# An antibody Fv against the exodeoxyribonuclease 7 small subunit

The target is the small subunit of exodeoxyribonuclease 7 from Betaproteobacteria. Its site is a helical surface where hydrophobic side chains lie among glutamates.

Target sequence: MDDPPITDMKFEAALAELEAIVHGMEDGKLDLEASIAAYRRGQELMKHCQRQLADAEQQVRVLENGQFRDVDPDSLDDR

Starting design: VH: EVQLLESGGGLVQPGGSLRLSCAASGFLFRYYEMSWVRQAPGKGLEWVSAISKSGGSTYYADSVKGRFTISRDNSKNTLYLQMNSLRAEDTAVYYCAKLAFLMKFFDFWGQGTLVTVSS VL: DIVMTQSPDSLAVSLGERATINCKSSQSPFSGFFGQDILAWYQQKPGQPPKLLIYWASDRASGVPDRFSGSGSGTDFTLTISSLQAEDVAVYYCQQYYKNIFTFGQGTKVEIK

The predicted pose of the binder on its target:
């Protein structure tokens, strides 16, 4: 278990790893086992990133309606 | 409520230039790929260009390569299309379109801005 | 160059009847990473921008009625409207993505007979 659980990853780190996986798979140089592993991890990272972004956008909507902040919403790291 | 509002269209002579803008709101703009898609009067949809979330990668249809430049300013939540060396066949409604996160299809579209290239 | 061909170019269907639109591509839109066909369908009503109906060949976008369904694989894809409503009068486009290029079909106009 060399990697931290995806659920603990910060959004930008998860997204960077996902983009690297997609690039590596598009190059077509992975063998079968590596391709299956890359696909599996990539799918989990994608779901994690999608959920984090949806949650952040919902929080931005709540803050704008509630007037709790007068600063622009920013990094998903603030979640 | 995702909103995309295009501006900058108008009448221009062949060989002229025009710059389109698209103001985005209702989503975290900096995390999404963006695109321009055009539609000539009475014709179908034609993809024009796309840009990565950072602006570091840009892609173009062959029909516009070397003449059009897509760019973005994430601090202003704005997408741009610089159109140079315009031709009559560039006459179209130009739509700003948002790609769904990490998925290669256009989940929201603006109302479009008309560009007319005519002598 | 990728070519996407829709058929028919137009069709007229009675209210409540089934409408079927085909899309054939010169290049399979299948992505090994997504495990899905990167194939979408859009609806464009007169005077309006396009609206996403279907993504990944068969998944309905949010708020799209159940009467819209997508199917197909390889290079042959289908949009079906199971019971045509008056508000479904529009032009329908298929679209794929392959290696940084987006391609649309030429469109299919659907009218009430």
């Amino acid at each position: 278990m060399d990697d931290p659980p995806i659920t603990d990853m910060k959004f930008e780190a998860a997204l960077a790893e996902l983009e690297a996986i997609v690039h590596g798979m598009e190059d077509g140089k992975l063998d079968l086992e590596a391709s299956i592993a890359a696909y599996r991890r990539g799918q989990e990272l994608m779901k994690h990133c999608q959920r984090q972004l949806a949650d952040a956008e919902q929080q931005v909507r709540v803050l704008e309606n509630g007037q709790f902040r007068d600063v622009d919403p920013d990094s998903l790291d603030d979640r | 409520e995702v909103q995309l509002l295009e501006s900058g269209g108008g009448l221009v002579q062949p060989g002229g230039s025009l710059r389109l803008s698209c103001a985005a709101s209702g989503f975290l703009f900096r995390y999404y790929e963006m695109s321009w898609v055009r539609q000539a009067p009475g014709k179908g949809l034609e993809w024009v260009s796309a840009i990565s979330k950072s602006g570091g990668s840009t892609y173009y249809a062959d029909s516009v390569k070397g003449r059009f430049t897509i760019s973005r300013d994430n601090s202003k939540n704005t997408l741009y299309l610089q159109m140079n060396s315009l031709r009559a066949e560039d006459t179209a409604v130009y739509y700003c379109a948002k790609l769904a996160f990490l998925m290669k299809f256009f989940d929201f579209w603006g109302q479009g801005t008309l560009v007319t290239v005519s002598s | 160059d990728i070519v996407m061909t829709q058929s028919p170019d137009s069709l007229a269907v009675s209210l409540g009847e089934r409408a079927t639109i085909n899309c054939k591509s010169s290049q399979s839109p299948f992505s090994g990473f997504f495990g899905q066909d990167i194939l979408a369908w859009y609806q464009q009503k007169p005077g309006q921008p396009p609206k996403l109906l279907i993504y990944w060949a068969s998944d309905r976008a949010s708020g799209v009625p159940d009467r819209f369904s997508g199917s197909g694989s390889g290079t042959d894809f289908t949009l079906t409207i199971s019971s045509l409503q008056a508000e479904d009068v529009a032009v329908y486009y298929c679209q794929q993505y392959y290696k940084n290029i987006f391609t649309f079909g030429q469109g299919t106009k659907v009218e009430i007979k």

All structures and binding outcomes here are predicted from computed models, not measured. Numbering is sequential along each chain. Binder residues carry VH or VL, and residues without a prefix belong to the target.

At the start, VH Y31 and VH F101 rest against F11 and L53, while VL F33 and VL F34 cover a patch around V22, M25 and M46. Each mutant is built on the best design so far and compared with it.

## The light-chain loops near M25 and Y39

The first mutant combines VL G32S in CDR-L1 with VL N100S in CDR-L3. The glycine only grazes M25 and Y39, and the asparagine has no lasting contact. If we introduce both, what we expect to see is steady binding. The serines engage the target no more than the old residues, and neither is kept.

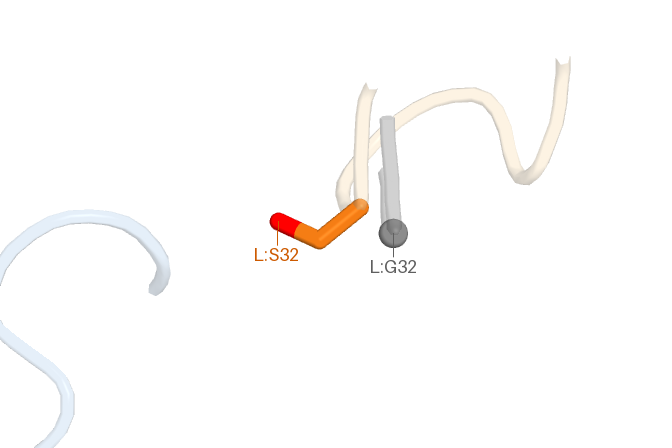
Close-up of VL G32S, with the old residue gray and the new one orange; target residues, blue in close-ups, are too distant to appear. Dashes in these pictures mark polar contacts in a single prediction; the text counts only contacts that most of the models share.

VL G32I changes the same glycine, alongside VL I38Y and VL Y97F at positions without stable contacts. Prediction places this mutant above the best design so far, and all three mutations carry forward. E26 now hydrogen-bonds to VL S31 and to the backbone at VL I32 and VL F33, although VH L102 leaves L15. Replacing a flexible glycine may settle CDR-L1 against E26, but the credit belongs to the set.

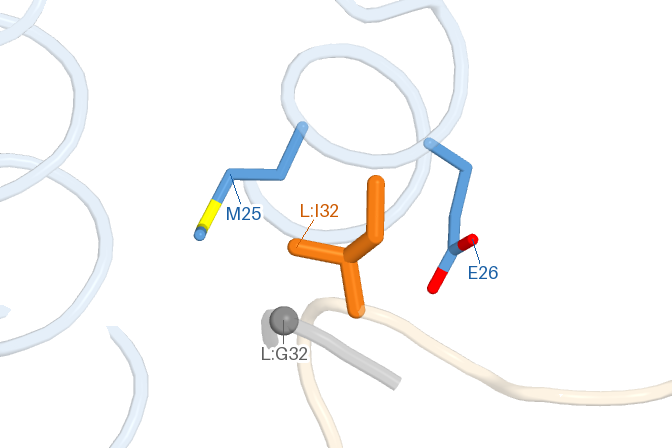
VL G32I beside target M25 and E26.

## CDR-H2 and the glutamates

VH K53S replaces a CDR-H2 lysine that lies against L15 and forms a salt bridge with E19. It comes with VL Y98L, where the tyrosine has no regular target partner. Introduced into this binder, the pair is a predicted improvement for binding, and both stay. The serine hydrogen-bonds to E19 through side chain and backbone. The binder also shifts: VH Y31 reaches L15, VH E33 approaches the like-charged E19, and CDR-H1 gives up some contact around L53. The shorter side chain may allow a better seating, though its effect is not isolated.

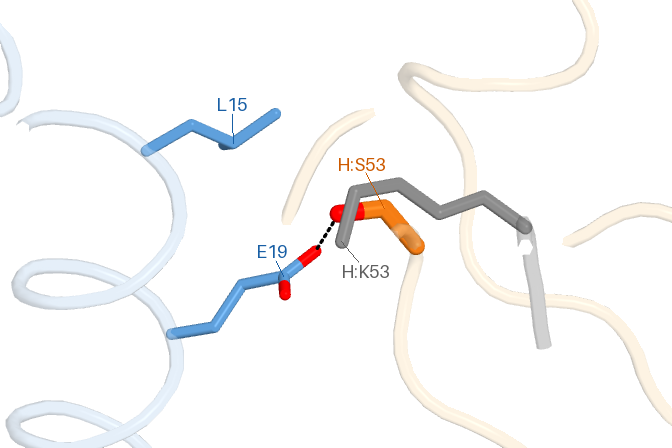
VH K53S with target L15 and E19.

VH Y32G, VH S53D and VL S31D replace residues that hydrogen-bond to E57, E19 and E26, respectively. In the model, this combination greatly weakens binding to the target, and it is dropped. No reliable bound arrangement emerges. A plausible cause is that both aspartates face negative charges, while glycine removes the side chain that reaches E57.

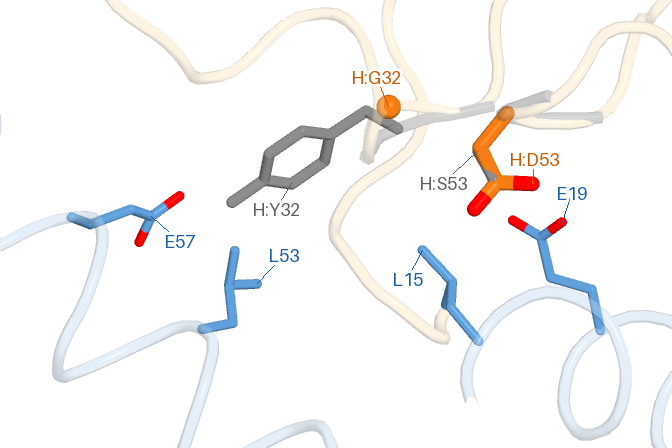
VH S53D and VH Y32G laid onto the earlier design's pose, with target L15, E19, L53 and E57.

## CDR-L1 and the heavy-chain loops

VH M103Q alters a CDR-H3 residue without steady contact, and VL Y38I removes a tyrosine that leans on E26 and hydrogen-bonds to it. Were the binder to take on both, the predicted result would be an improvement in binding, so both are retained. The glutamine stays off the target, the restored isoleucine only brushes E26, and VH L102 regains L15. That recovered packing may help, but the contacts at the mutated positions do not explain the gain.

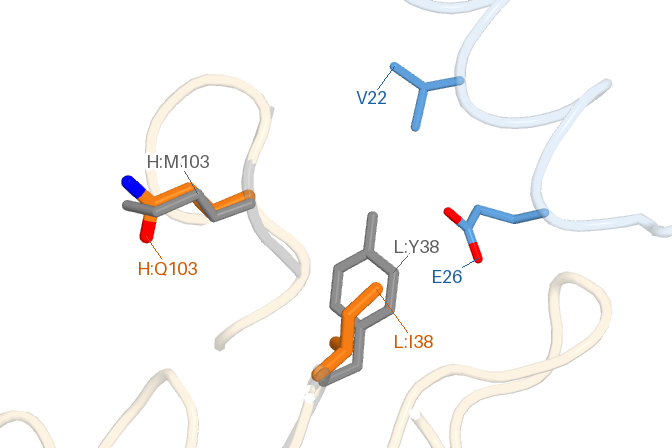
VL Y38I and VH M103Q with target V22 and E26.

The next mutant carries VH Y32D, VL S31F and VL F33Y. VH Y32 contacts L53 and E57, VL S31 hydrogen-bonds to E26, and VL F33 nestles among V22, M25, G42, Q43 and M46. If we introduce all three, we see far looser predicted binding, and they are discarded. The model cannot place the binder with confidence. Repulsion at E57, a lost bond to E26 and a hydroxyl in a largely nonpolar pocket could each contribute.

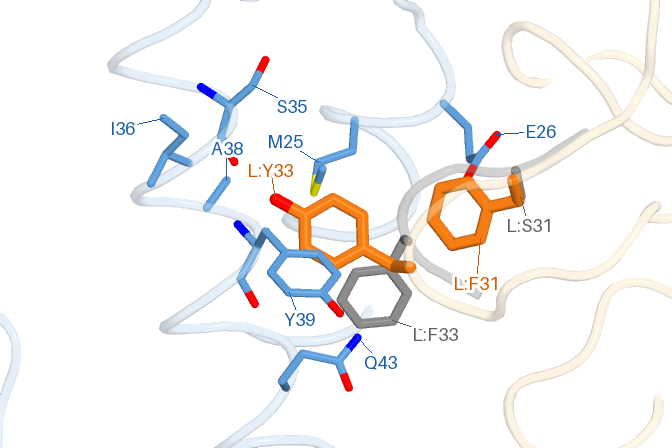
VL F33Y and VL S31F overlaid on the earlier design's pose, near target M25, E26, Y39 and Q43.

VH F105Y changes a CDR-H3 residue with no persistent contact, while VL I32G removes a side chain that skims E26 and Y39. Modeling against the target places the pair below the best design so far, which stands. The glycine merely grazes Y39, and VL S31 loses its bond to E26, although CDR-L3 gains bonds to E26 and D27. This fits the idea that isoleucine steadies CDR-L1, though VH F105Y may also matter.

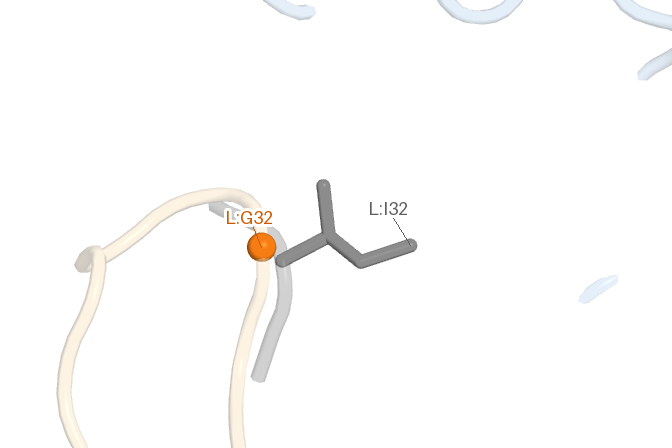
VL I32G, with no target residue near enough to draw.

## CDR-L3 around H23

VL N100H replaces an asparagine that by now sits against H23 and hydrogen-bonds to its side chain and backbone. Introduced alone, it is a setback for predicted binding and is not kept. Histidine touches H23 and E26 but bonds to D27 instead, and VH E33 also loses its bond to H23. The small amide probably suits H23 better than the ring does.

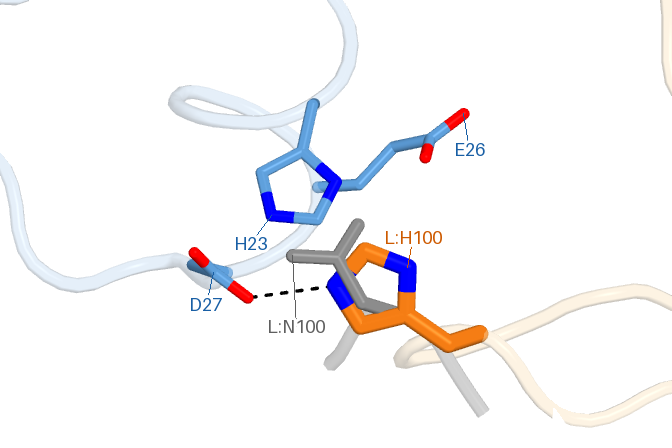
VL N100H among target H23, E26 and D27.

VH Y59R and VL F97W replace aromatic rings that rest on H23, the latter also on E26. Together they leave computed binding to the target about as it is, and neither is adopted. Arginine only skims H23 and D27, while tryptophan lies against V22 and E26. New CDR-L3 bonds to E26 and D27 may offset the losses at H23.

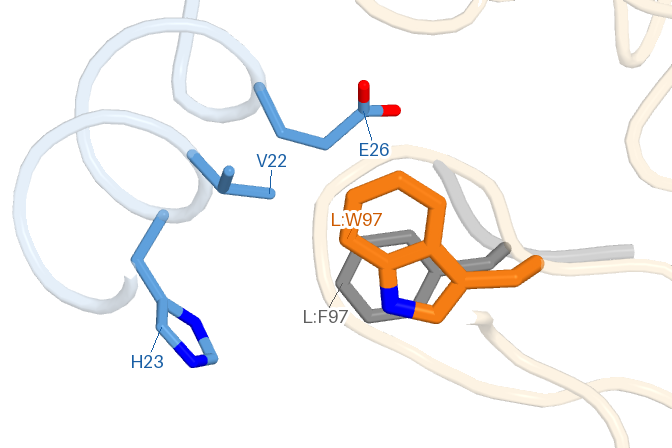
VL F97W with target V22, H23 and E26.

## CDR-H1 along F11 to E19

VH Y31R, VH Y32I and VH S53V come together. VH Y31 covers F11, E12, L15 and L53 and hydrogen-bonds to E12, VH Y32 meets L53 and E57, and VH S53 bonds to E19. Were the binder to take these on, the expected result would be a large loss of binding, so they are set aside. Arginine forms a salt bridge with E12, but isoleucine loses hold of the target, and valine bonds to E19 only through backbone. VH L28 also leaves A56 and E57. The salt bridge apparently cannot repay these losses.

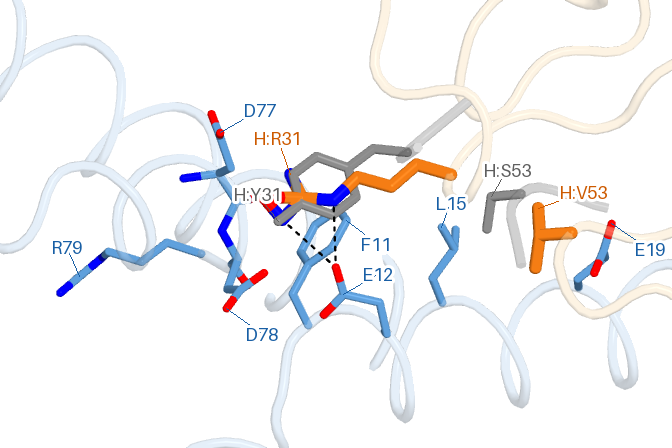
VH Y31R and VH S53V with target residues including F11, E12, L15 and E19.

VH Y31W enlarges that same ring, joined by VL S31D at the serine bonded to E26 and VL I38M at a residue just brushing it. If we introduce this set, the prediction is looser binding, and it goes no further. Tryptophan keeps F11, L53 and the E12 bond but trades L15 for A56, and methionine finds no stable contact. The aspartate sits close to E26, making charge repulsion a likely contributor.

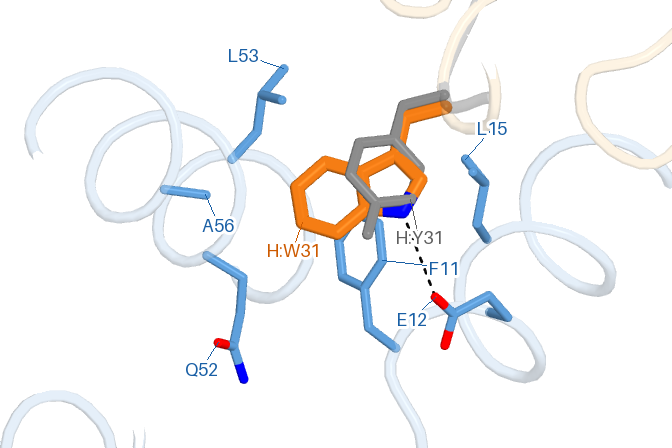
VH Y31W with target F11, E12, L15, L53 and A56.

VH E33Q changes a glutamate that presses against E19 and hydrogen-bonds to H23. Prediction places this mutant above the best design so far, and it carries forward. Glutamine still touches E19, although both this position and VH K104 lose their bonds to H23. Because this lone mutation preserves size while removing charge, relief of repulsion is the likely reason.

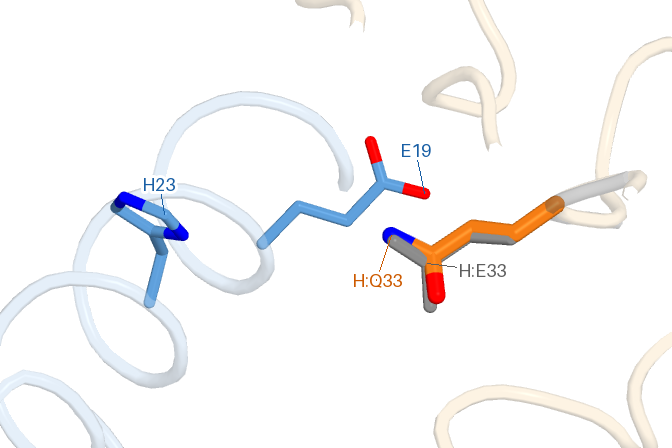
VH E33Q beside target E19 and H23.

VH Y31F removes the hydroxyl from the tyrosine that hydrogen-bonds to E12. Introduced into this binder, it is a neutral change for modeled binding, and tyrosine stays. Phenylalanine covers F11, E12, L15 and L53 without that bond, suggesting that the ring does most of the work.

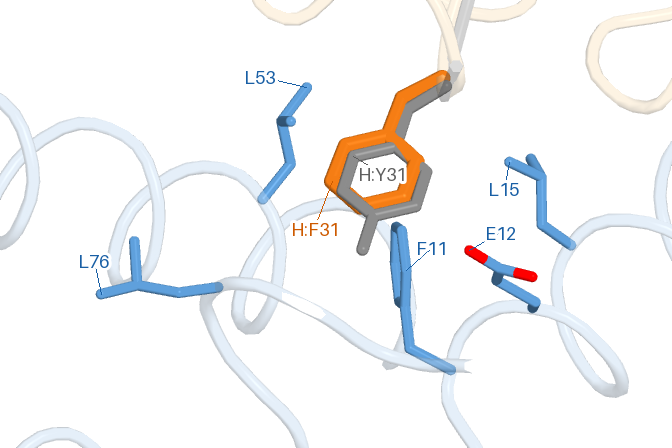
VH Y31F with target F11, E12, L15 and L53.

## The hydrophobic face and its rim

VH S52L replaces a serine that grazes E19, VH L102V shortens a leucine on L15 and L18, and VL F34Y alters a ring on V22 and M46. This trio leaves predicted binding essentially unchanged and is not taken up. The new leucine rests on E19, valine meets L18 and M46, and tyrosine keeps the old ring's partners. These positions seem tolerant, although opposing effects could cancel.

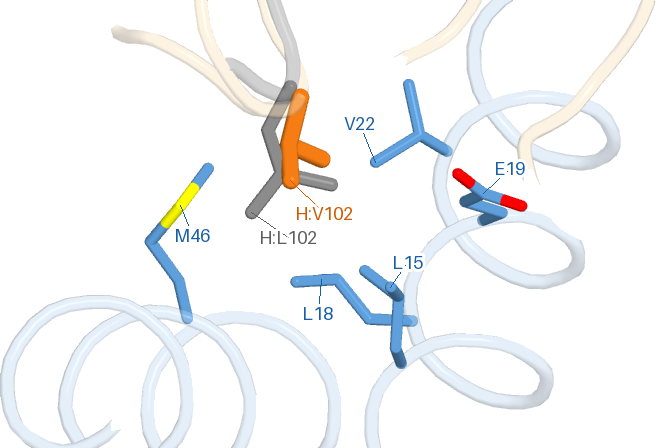
VH L102V among target L15, L18, E19, V22 and M46.

VH L28I changes a CDR-H1 leucine lying on A56 and E57, and VL S31T adds a methyl to the serine bonded to E26. Were the binder to take on both, the computed result would be a large loss of binding, so neither stays. Isoleucine barely reaches A56 and V60, threonine loses the E26 bond, and VH Y31 loses L15 and its E12 bond, though VH R30 gains a salt bridge there. Both new residues branch next to the backbone, which may disturb the fit of their loops.

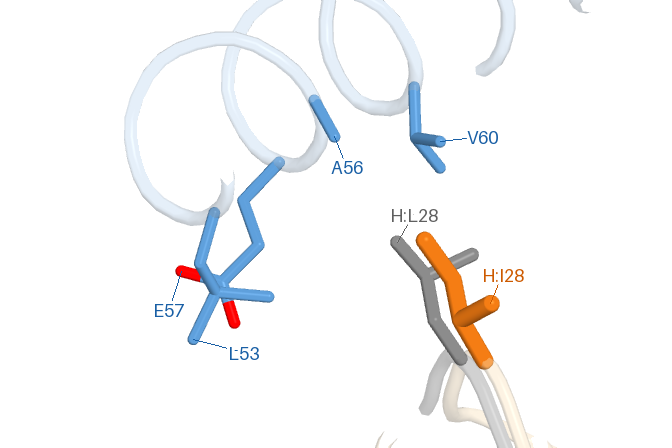
VH L28I with target L53, A56, E57 and V60.

VH Y59S removes a ring from H23, while VL F33Y adds a hydroxyl to the ring lodged among V22, M25, G42, Q43 and M46. If we introduce the pair, we expect much looser binding, and it is rejected. The model finds no dependable placement. Both mutants containing VL F33Y behave this way, suggesting that the pocket disfavors a hydroxyl, although neither tests it alone.

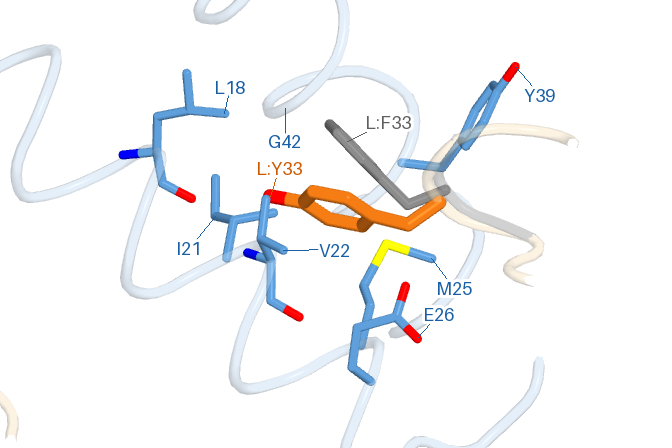
VL F33Y laid onto the earlier design's pose, with target L18, V22, M25, Y39 and G42.

## The interface as a whole

The best design overall is the one produced by VH E33Q. It also carries VH K53S, VH M103Q, VL G32I, VL Y97F and VL Y98L. Its predicted binding is far better than that of the start, and its interface is modeled with confidence.

Final design: VH: EVQLLESGGGLVQPGGSLRLSCAASGFLFRYYQMSWVRQAPGKGLEWVSAISSSGGSTYYADSVKGRFTISRDNSKNTLYLQMNSLRAEDTAVYYCAKLAFLQKFFDFWGQGTLVTVSS VL: DIVMTQSPDSLAVSLGERATINCKSSQSPFSIFFGQDILAWYQQKPGQPPKLLIYWASDRASGVPDRFSGSGSGTDFTLTISSLQAEDVAVYYCQQFLKNIFTFGQGTKVEIK

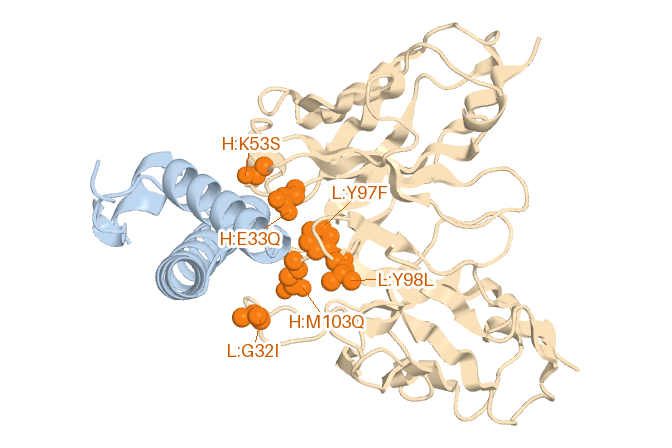
The whole final complex, with the target pale blue, the binder pale orange and side chains that differ from the start as orange spheres.

The predictions favor aromatic and aliphatic side chains across the hydrophobic face. Phenylalanine at VL 33 fills the pocket by M25 and G42, and an aromatic at VL 34 covers V22 and M46. Tyrosine or phenylalanine at VH 31 spans F11, L15 and L53, supported by VH F101 and a nonpolar residue at VH 102. Leucine at VH 28 holds the edge at A56.

Around that face, they favor uncharged polar partners: VH Y32 for E57, VH S53 and VH Q33 for E19, VL S31 for E26, and VL N100 for H23. Isoleucine at VL 32 may help position its loop.

The main thing the predictions disfavor is an acidic residue facing a target glutamate. Tyrosine at VL 33, loss of the VH Y32 side chain, and branching next to the backbone at VH 28 and VL 31 also look risky, though that evidence comes from combined mutations. A salt bridge alone does not ensure better predicted binding.